The target is a bacterial transcriptional regulator of the XRE family, or possibly one domain of it: MHDYDIRSKIGLRIKELRAERGVSQEEFANLIGMSRSYFGEVETGKRNVAAVNLEKIAKGLGVSLAEFFDSEFFGE

The starting binder is a nanobody: QVQLQESGGGLVQAGGSLRLSCAASGRDISITFAGWYRQAPGKERELVATIMTEDSTLYADSVRGRFTIARDNAKNTVYLQMNSLNPEDTAVYYCNAFIRAGGYYRTTKYWGQGTQVTVSS

In silico complex, binder last:
Amino acid sequence: MHDYDIRSKIGLRIKELRAERGVSQEEFANLIGMSRSYFGEVETGKRNVAAVNLEKIAKGLGVSLAEFFDSEFFGE
Amino acid sequence: QVQLQESGGGLVQAGGSLRLSCAASGRDISITFAGWYRQAPGKERELVATIMTEDSTLYADSVRGRFTIARDNAKNTVYLQMNSLNPEDTAVYYCNAFIRAGGYYRTTKYWGQGTQVTVSS
Repeated sequence: MHDYDIRSKIGLRIKELRAERGVSQEEFANLIGMSRSYFGEVETGKRNVAAVNLEKIAKGLGVSLAEFFDSEFFGE
Repeated sequence: QVQLQESGGGLVQAGGSLRLSCAASGRDISITFAGWYRQAPGKERELVATIMTEDSTLYADSVRGRFTIARDNAKNTVYLQMNSLNPEDTAVYYCNAFIRAGGYYRTTKYWGQGTQVTVSS
């Protein structure tokens, strides 16, 4: 079963949006100036992403934070 | 309704240049993420170049140093400048864009219909 905590939901949403854009994990981390290790841990749900870093990720994906969280991943 | 229109393709001699354009039409729109893809006959579509927020760019290795992606937000247009073309660049080129329209916070993914680029030796 899925891990349902917020870290995992955020990671899955990032992966979904990144895959839609055809950019690899390494390429995306480099493009937004974020550590490859840190970003990998965020995307796999192992890290409680800092809000400033989440905003950086969303900006790089071309979405607002409102759109980032507008997903069934975050519903009940 | 939003539409993407590619233009600028055609036949060019090896070593030549072409500039592709991808214009998004629609009211109160902005392009938030865009790229160019290409598909040669019998092959899968492949990424050529991507432009992200603040003009961050990414290029496929096969085109790095020869192609340049750029955008003009006032015209809602994304460009691909293709220099030093060779026959292996022959393909249908597709524009892909994520576009925010009106007062919506959501973006929607659009594909153009494609423009043929043919590079002769």

The site spans target helices and loops, around Glu20 to Val23, Glu27 to Ile32, and Lys59 to Asp70. Numbering is sequential along each chain and follows no antibody scheme. Every structure and binding outcome here is computed, not measured. Each round modifies the best design so far, called the parent.

## Round 1: position 52

What does p.Met52Ile do in the binder's CDR2, where methionine rests against target Leu31? Predicted binding is improved, and the variant becomes the parent. Ile52 keeps Leu31 and adds target Gly60, although binder Leu58 loses Leu31 and binder Arg100 loses its hydrogen bond to target Gly62. A compact, branched side chain may fit better here.

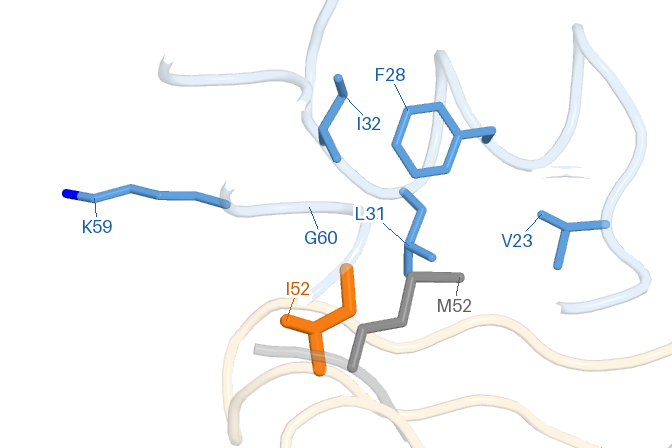
The substitution p.Met52Ile, with the old side chain gray, the new one orange, and target residues including Leu31 and Gly60 blue. In every panel, a dashed line is a polar contact in that particular model; the text follows the consensus of the predictions, so the two can differ.

## Round 2: positions 56, 105 and 107

How do p.Ser56Gly, p.Tyr105Trp and p.Thr107Ile fare together? Ser56 grazes target Leu31. In CDR3, Tyr105 lies against target Ala66, Glu67 and Asp70 and hydrogen-bonds to Asp70, while Thr107 hydrogen-bonds to Glu67.

Predicted binding is greatly reduced, and no reliable complex emerges. Losing the hydroxyls that serve those acidic residues could matter, but no substitution is isolated.

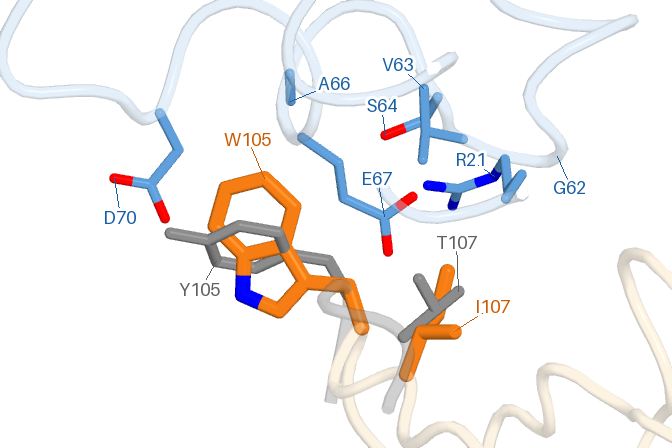
The substitutions p.Tyr105Trp and p.Thr107Ile near target Ala66, Glu67 and Asp70.

## Round 3: positions 32, 33 and 56

What follows from p.Thr32Leu, p.Phe33Trp and p.Ser56Ile? In CDR1, Thr32 hydrogen-bonds to the backbone of target Gly62, and Phe33 sits against target Arg21 and Leu61. Ser56 skims target Leu31.

Predicted binding falls sharply, leaving the binder's placement uncertain. Leucine cannot make a side-chain hydrogen bond, and the combined bulk may crowd the site.

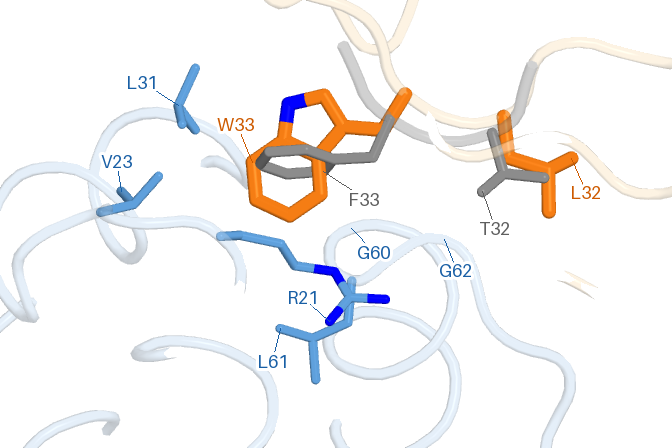
The substitutions p.Phe33Trp and p.Thr32Leu near target Arg21, Leu61 and Gly62.

## Round 4: position 56

What about p.Ser56Asn alone, where serine only just reaches target Leu31? This improves predicted binding and is kept. Asn56 hydrogen-bonds to the Leu31 backbone, probably because its longer side chain spans a gap that serine cannot.

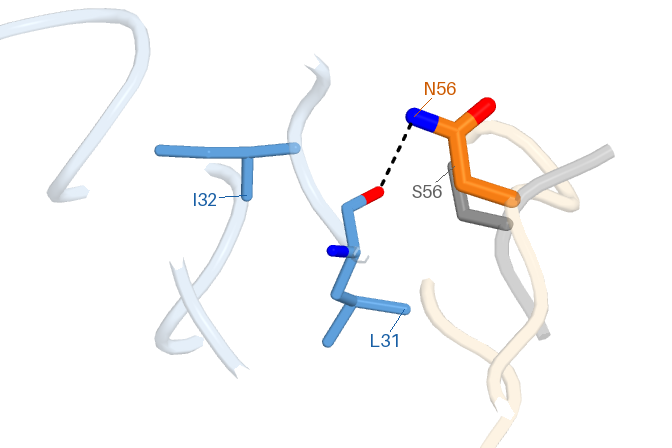
The substitution p.Ser56Asn beside target Leu31 and Ile32.

## Round 5: position 52

Binder Ile52 touches target Leu31 and Gly60, so what does p.Ile52Thr change? Predicted binding is improved, giving a new parent. Thr52 retains only Leu31, so the contacts do not explain the gain.

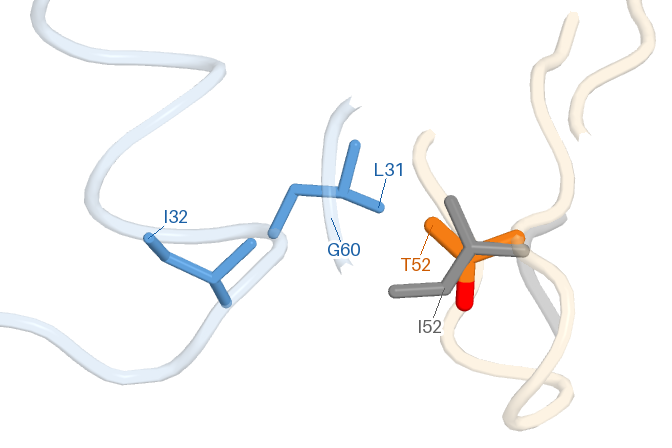
The substitution p.Ile52Thr beside target Leu31, Ile32 and Gly60.

## Round 6: position 106

How does p.Arg106Tyr play out, where arginine leans on target Glu67 and forms a salt bridge with Asp70? Predicted binding is reduced, and the parent stays. Tyr106 keeps only Glu67. The lost charge pair seems to outweigh gains elsewhere: binder Phe33 reaches target Leu31, and binder Arg100 hydrogen-bonds to target Gly62.

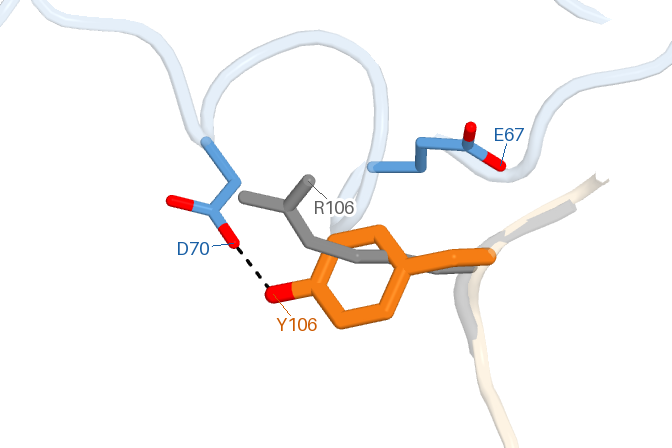
The substitution p.Arg106Tyr beside target Glu67 and Asp70.

## Round 7: position 98

What happens when p.Phe98Tyr adds a hydroxyl to the CDR3 ring lying against target Glu20 and Arg21? Predicted binding is essentially unchanged, so Phe98 stays.

Tyr98 preserves those contacts and hydrogen-bonds to Glu20, while binder Lys109 trades its bond to the Glu20 backbone for a salt bridge. Binder Leu58 and Tyr105 also gain target Val23 and Ser64, respectively. The new polar contacts may only repay the cost of displacing water.

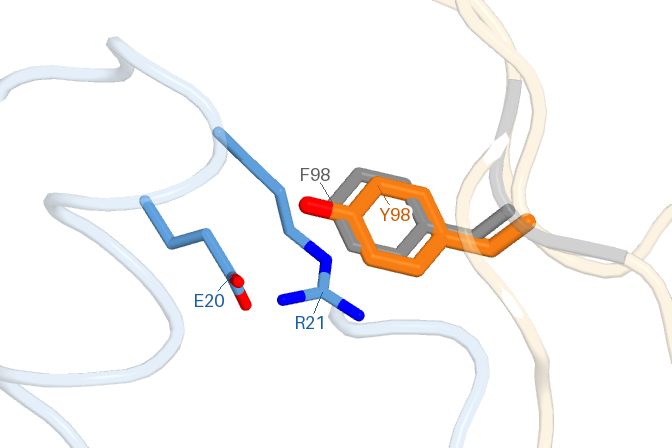
The substitution p.Phe98Tyr beside target Glu20 and Arg21.

## Round 8: position 58

What is the effect of p.Leu58Ile, at a CDR2 residue touching target Glu27? It reduces predicted binding and is dropped. Ile58 reaches target Val23 and Leu31 as well as Glu27, so the contacts offer no clear reason.

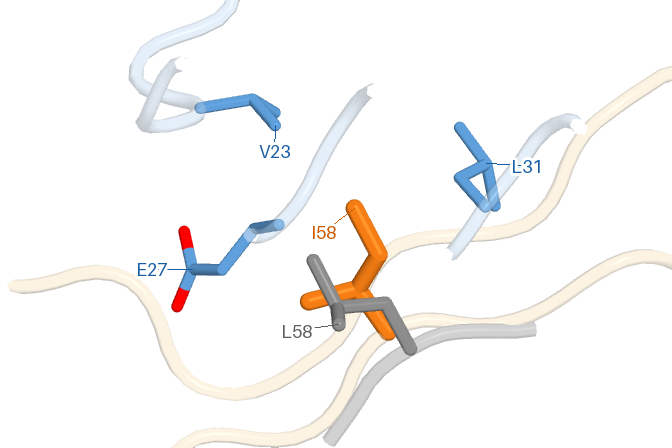
The substitution p.Leu58Ile beside target Val23, Glu27 and Leu31.

## Round 9: position 33

Binder Phe33 rests against target Arg21 and Leu61, so how does p.Phe33Ile fare? Predicted binding is much reduced, with no dependable arrangement of the chains. Hydrophobicity alone appears insufficient, and a flat ring may be needed alongside the arginine.

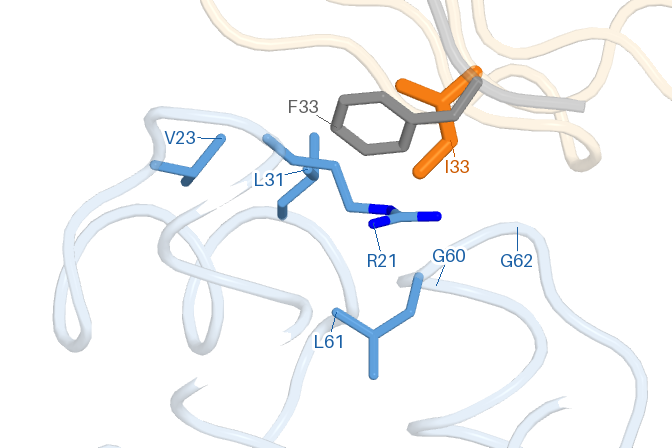
The substitution p.Phe33Ile near target Arg21 and Leu61.

## Round 10: position 33 again

And p.Phe33Arg, replacing that same ring beside target Arg21 and Leu61? Predicted binding drops steeply, and the binder finds no convincing placement. A positive charge near Arg21 may compound the loss of the ring.

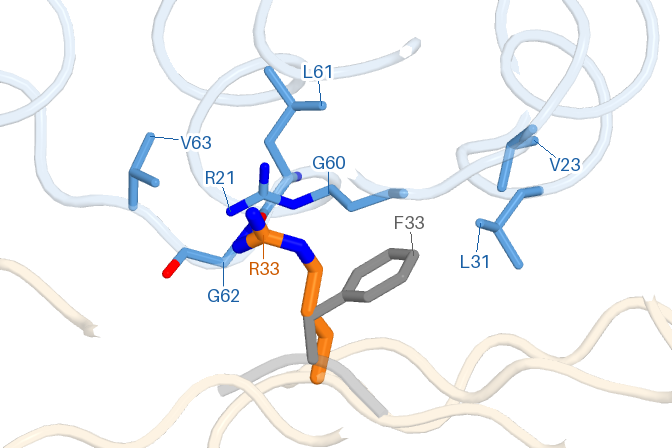
The p.Phe33Arg variant laid onto the parent's pose, near target Arg21 and Leu61.

## Round 11: position 105

What does p.Tyr105Gly do, given that this tyrosine covers target Ala66, Glu67 and Asp70 and hydrogen-bonds to Asp70? Predicted binding is reduced, so the parent stands. Gly105 merely brushes Glu67. The missing side chain likely explains the loss, even though binder Phe33 gains target Leu31 and binder Arg100 bonds to target Gly62.

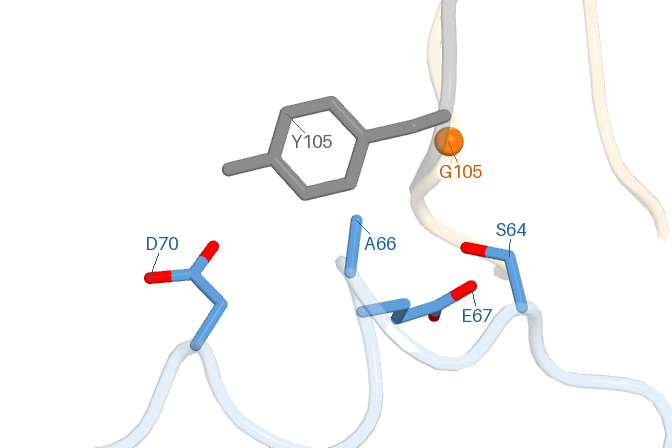
The substitution p.Tyr105Gly near target Ala66, Glu67 and Asp70.

## Round 12: position 98

How does the design respond to p.Phe98Glu, where the ring meets target Glu20 and Arg21? The result is a large reduction in predicted binding, without a trustworthy structure. Since tyrosine is tolerated, plausible causes are the lost aromatic surface and repulsion from Glu20.

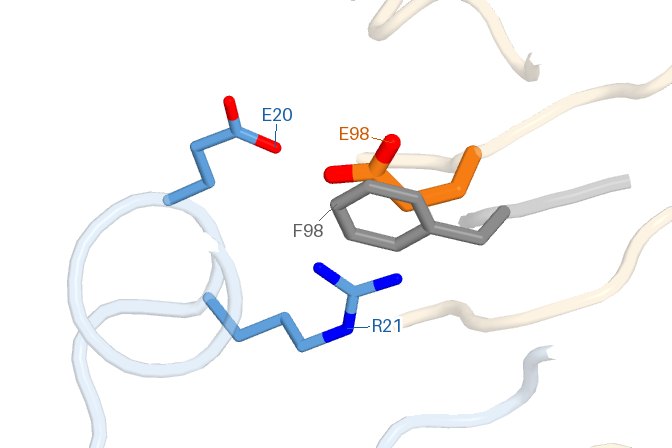
The substitution p.Phe98Glu beside target Glu20 and Arg21.

## Round 13: positions 33, 52 and 105

What comes of combining p.Phe33Ala, p.Thr52Ala and p.Tyr105Leu? Phe33 contacts target Arg21 and Leu61, Thr52 meets target Leu31, and Tyr105 spans target Ala66, Glu67 and Asp70.

Predicted binding is far lower, and the complex is unresolved. Losing the ring at binder position 33 could suffice, judging from rounds 9 and 10, though the other changes may contribute.

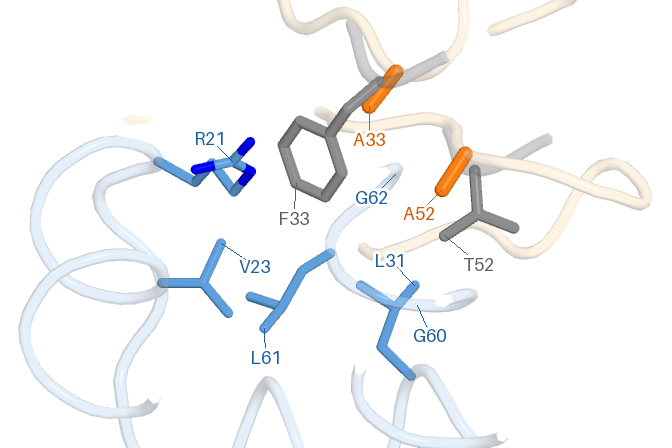
The substitutions p.Phe33Ala and p.Thr52Ala laid onto the parent's pose, near target Arg21, Leu31 and Leu61.

## Round 14: positions 54, 107 and 109

Where do p.Glu54Asp, p.Thr107Lys and p.Lys109Tyr lead? Glu54 lightly touches target Lys59, Thr107 hydrogen-bonds to target Glu67 through backbone and side chain, and Lys109 bonds to the backbone of target Glu20.

They strongly reduce predicted binding, and no contacts can be reliably assigned. Disrupted CDR3 hydrogen bonds are a possible cause, but the effects cannot be separated.

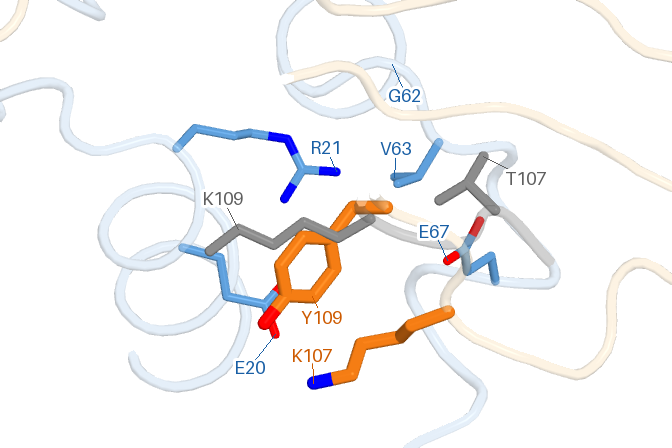
The substitutions p.Thr107Lys and p.Lys109Tyr laid onto the parent's pose, near target Glu20 and Glu67.

## Round 15: positions 33, 52 and 98

What do p.Phe33Tyr, p.Thr52Asn and p.Phe98Ile do together? Both phenylalanines touch target Arg21, with Phe33 also on Leu61 and Phe98 on Glu20, while Thr52 meets target Leu31.

Predicted binding is heavily reduced, with no settled binding geometry. Losing the ring at binder position 98 is one suspect, in line with round 12.

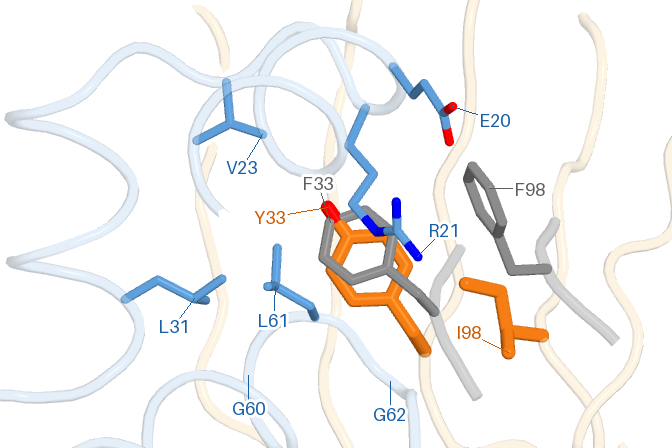
The substitutions p.Phe33Tyr and p.Phe98Ile near target Glu20, Arg21 and Leu61.

## Round 16: positions 33, 52 and 53

How about p.Phe33Tyr with p.Thr52Ile and p.Thr53Glu? Phe33 lies against target Arg21 and Leu61, Thr52 touches target Leu31, and Thr53 grazes target Lys59.

Predicted binding is improved, and all three carry forward. Tyr33 adds target Gly60 to the ring's contacts, Ile52 meets Gly60 instead of Leu31, and Glu53 has no lasting partner. Binder Glu54 settles against target Lys59 and binder Leu58 gains target Val23 and Leu31, while binder Lys109 loses its bond to the target Glu20 backbone. Snugger packing across this patch may be responsible, though no single substitution can claim it.

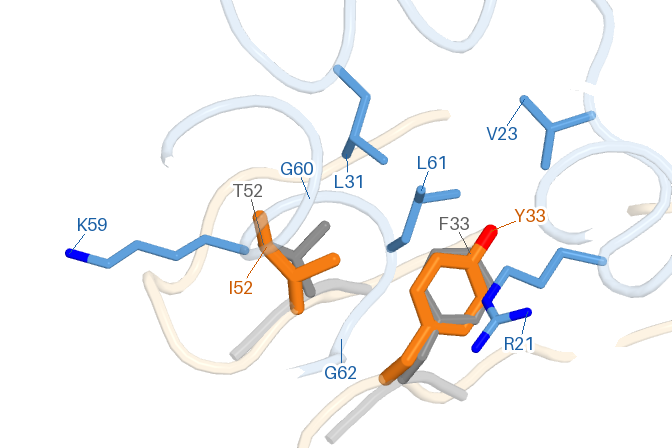
The substitutions p.Phe33Tyr and p.Thr52Ile near target Arg21, Leu31, Gly60 and Leu61.

## Round 17: positions 55, 104 and 106

What results from p.Asp55Gly, p.Tyr104Ser and p.Arg106Tyr? Asp55 and Tyr104 make no consistent target contact, while Arg106 touches target Glu67 and pairs with Asp70.

The trio improves predicted binding and joins the parent. Gly55 and Ser104 still lack stable partners. Tyr106 lies against Glu67 and Asp70 and hydrogen-bonds to Asp70, taking over from binder Tyr105, whose backbone now bonds to target Ser64. Because p.Arg106Tyr alone reduces predicted binding in an earlier parent, its effect probably depends on its surroundings, perhaps the shape of the loop.

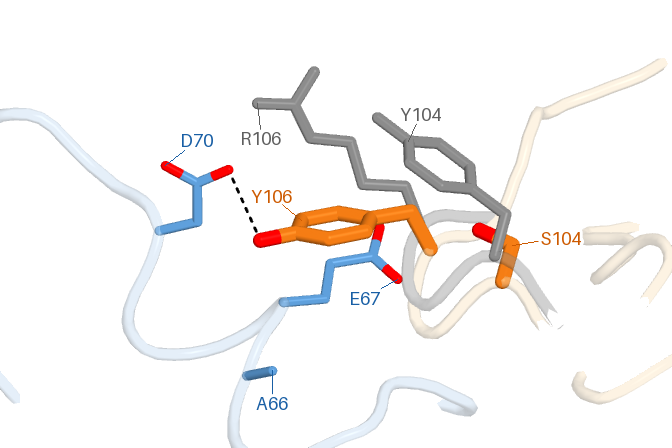
The substitutions p.Arg106Tyr and p.Tyr104Ser near target Ala66, Glu67 and Asp70.

## Round 18: positions 32, 98 and 106

How do p.Thr32Asn, p.Phe98Ser and p.Tyr106Phe affect this parent? Thr32 bonds to the backbone of target Gly62, Phe98 covers target Glu20 and Arg21, and Tyr106 engages target Glu67 and Asp70.

Predicted binding is greatly reduced, and no credible complex forms. Removing the ring at binder position 98 may again be costly, alongside possible hydrogen bond losses.

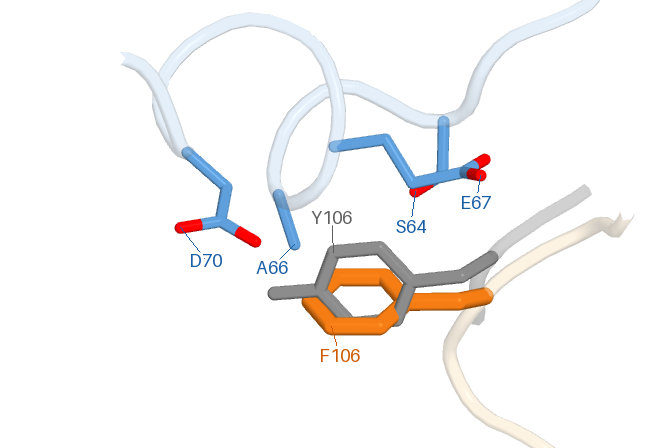
The substitution p.Tyr106Phe near target Ser64, Ala66, Glu67 and Asp70.

## Round 19: positions 33, 57 and 106

What changes with p.Tyr33Trp, p.Thr57Ala and p.Tyr106Phe? Tyr33 touches target Arg21, Gly60 and Leu61, Thr57 skims target Leu31, and Tyr106 rests on target Glu67 and hydrogen-bonds to Asp70.

Predicted binding is reduced, and the parent is retained. Trp33 loses Gly60, Ala57 still skims Leu31, and Phe106 contacts target Ala66, Glu67 and Asp70 without the hydrogen bond. Target Leu31 gains packing from binder Ile52 but loses it from Asn56. Losing either tyrosine could account for the decline.

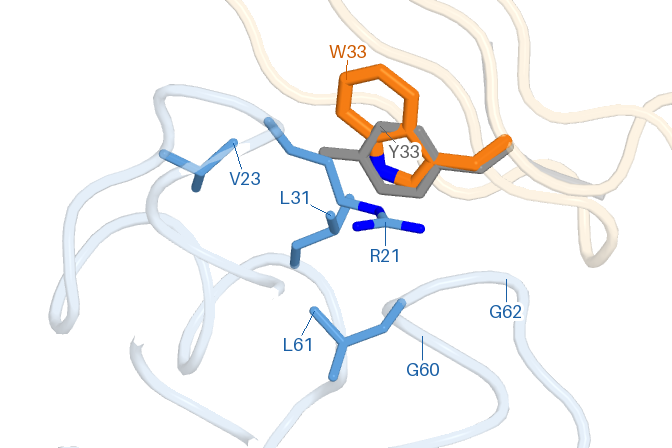
The substitution p.Tyr33Trp near target Arg21, Gly60 and Leu61.

## What the target wants

The best design comes from round 17, with a confidently modelled interface and predicted binding far above the start. It carries p.Phe33Tyr, p.Met52Ile, p.Thr53Glu, p.Asp55Gly, p.Ser56Asn, p.Tyr104Ser and p.Arg106Tyr.

Its sequence is: QVQLQESGGGLVQAGGSLRLSCAASGRDISITYAGWYRQAPGKERELVATIIEEGNTLYADSVRGRFTIARDNAKNTVYLQMNSLNPEDTAVYYCNAFIRAGGSYYTTKYWGQGTQVTVSS

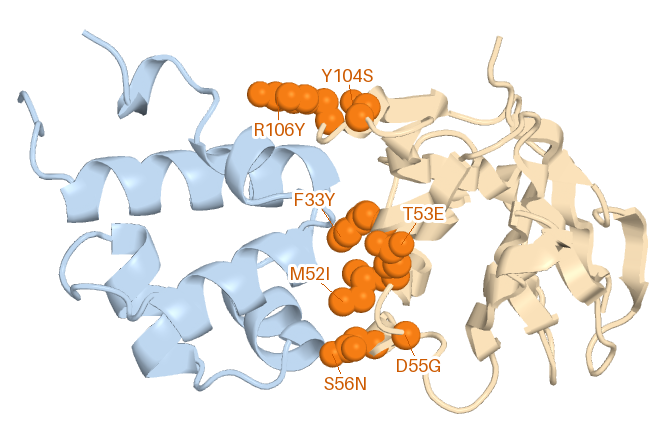
The whole final complex, with the target pale blue, the binder pale orange, and side chains that differ from the start as orange spheres.

Above all, the predictions favor phenylalanine or tyrosine at binder positions 33 and 98, against target Arg21. Around target Leu31 and Gly60, they favor compact, branched isoleucine or threonine at 52, asparagine at 56 to reach the backbone, and leucine over isoleucine at 58.

Target Glu67 and Asp70 appear to want hydrogen bond donors: binder Thr107, and Tyr105 or Tyr106 depending on context, with arginine preferred at 106 in the earlier loop. Binder Thr32, framework Tyr37 and Lys109 supply further polar contacts to target Gly62, Arg21 and Glu20, respectively, though none is tested alone.

The predictions disfavor nonaromatic replacements, charged or otherwise, at 33 and 98, and removing a partner of target Asp70 without supplying another. Extra contacts alone do not ensure improved predicted binding.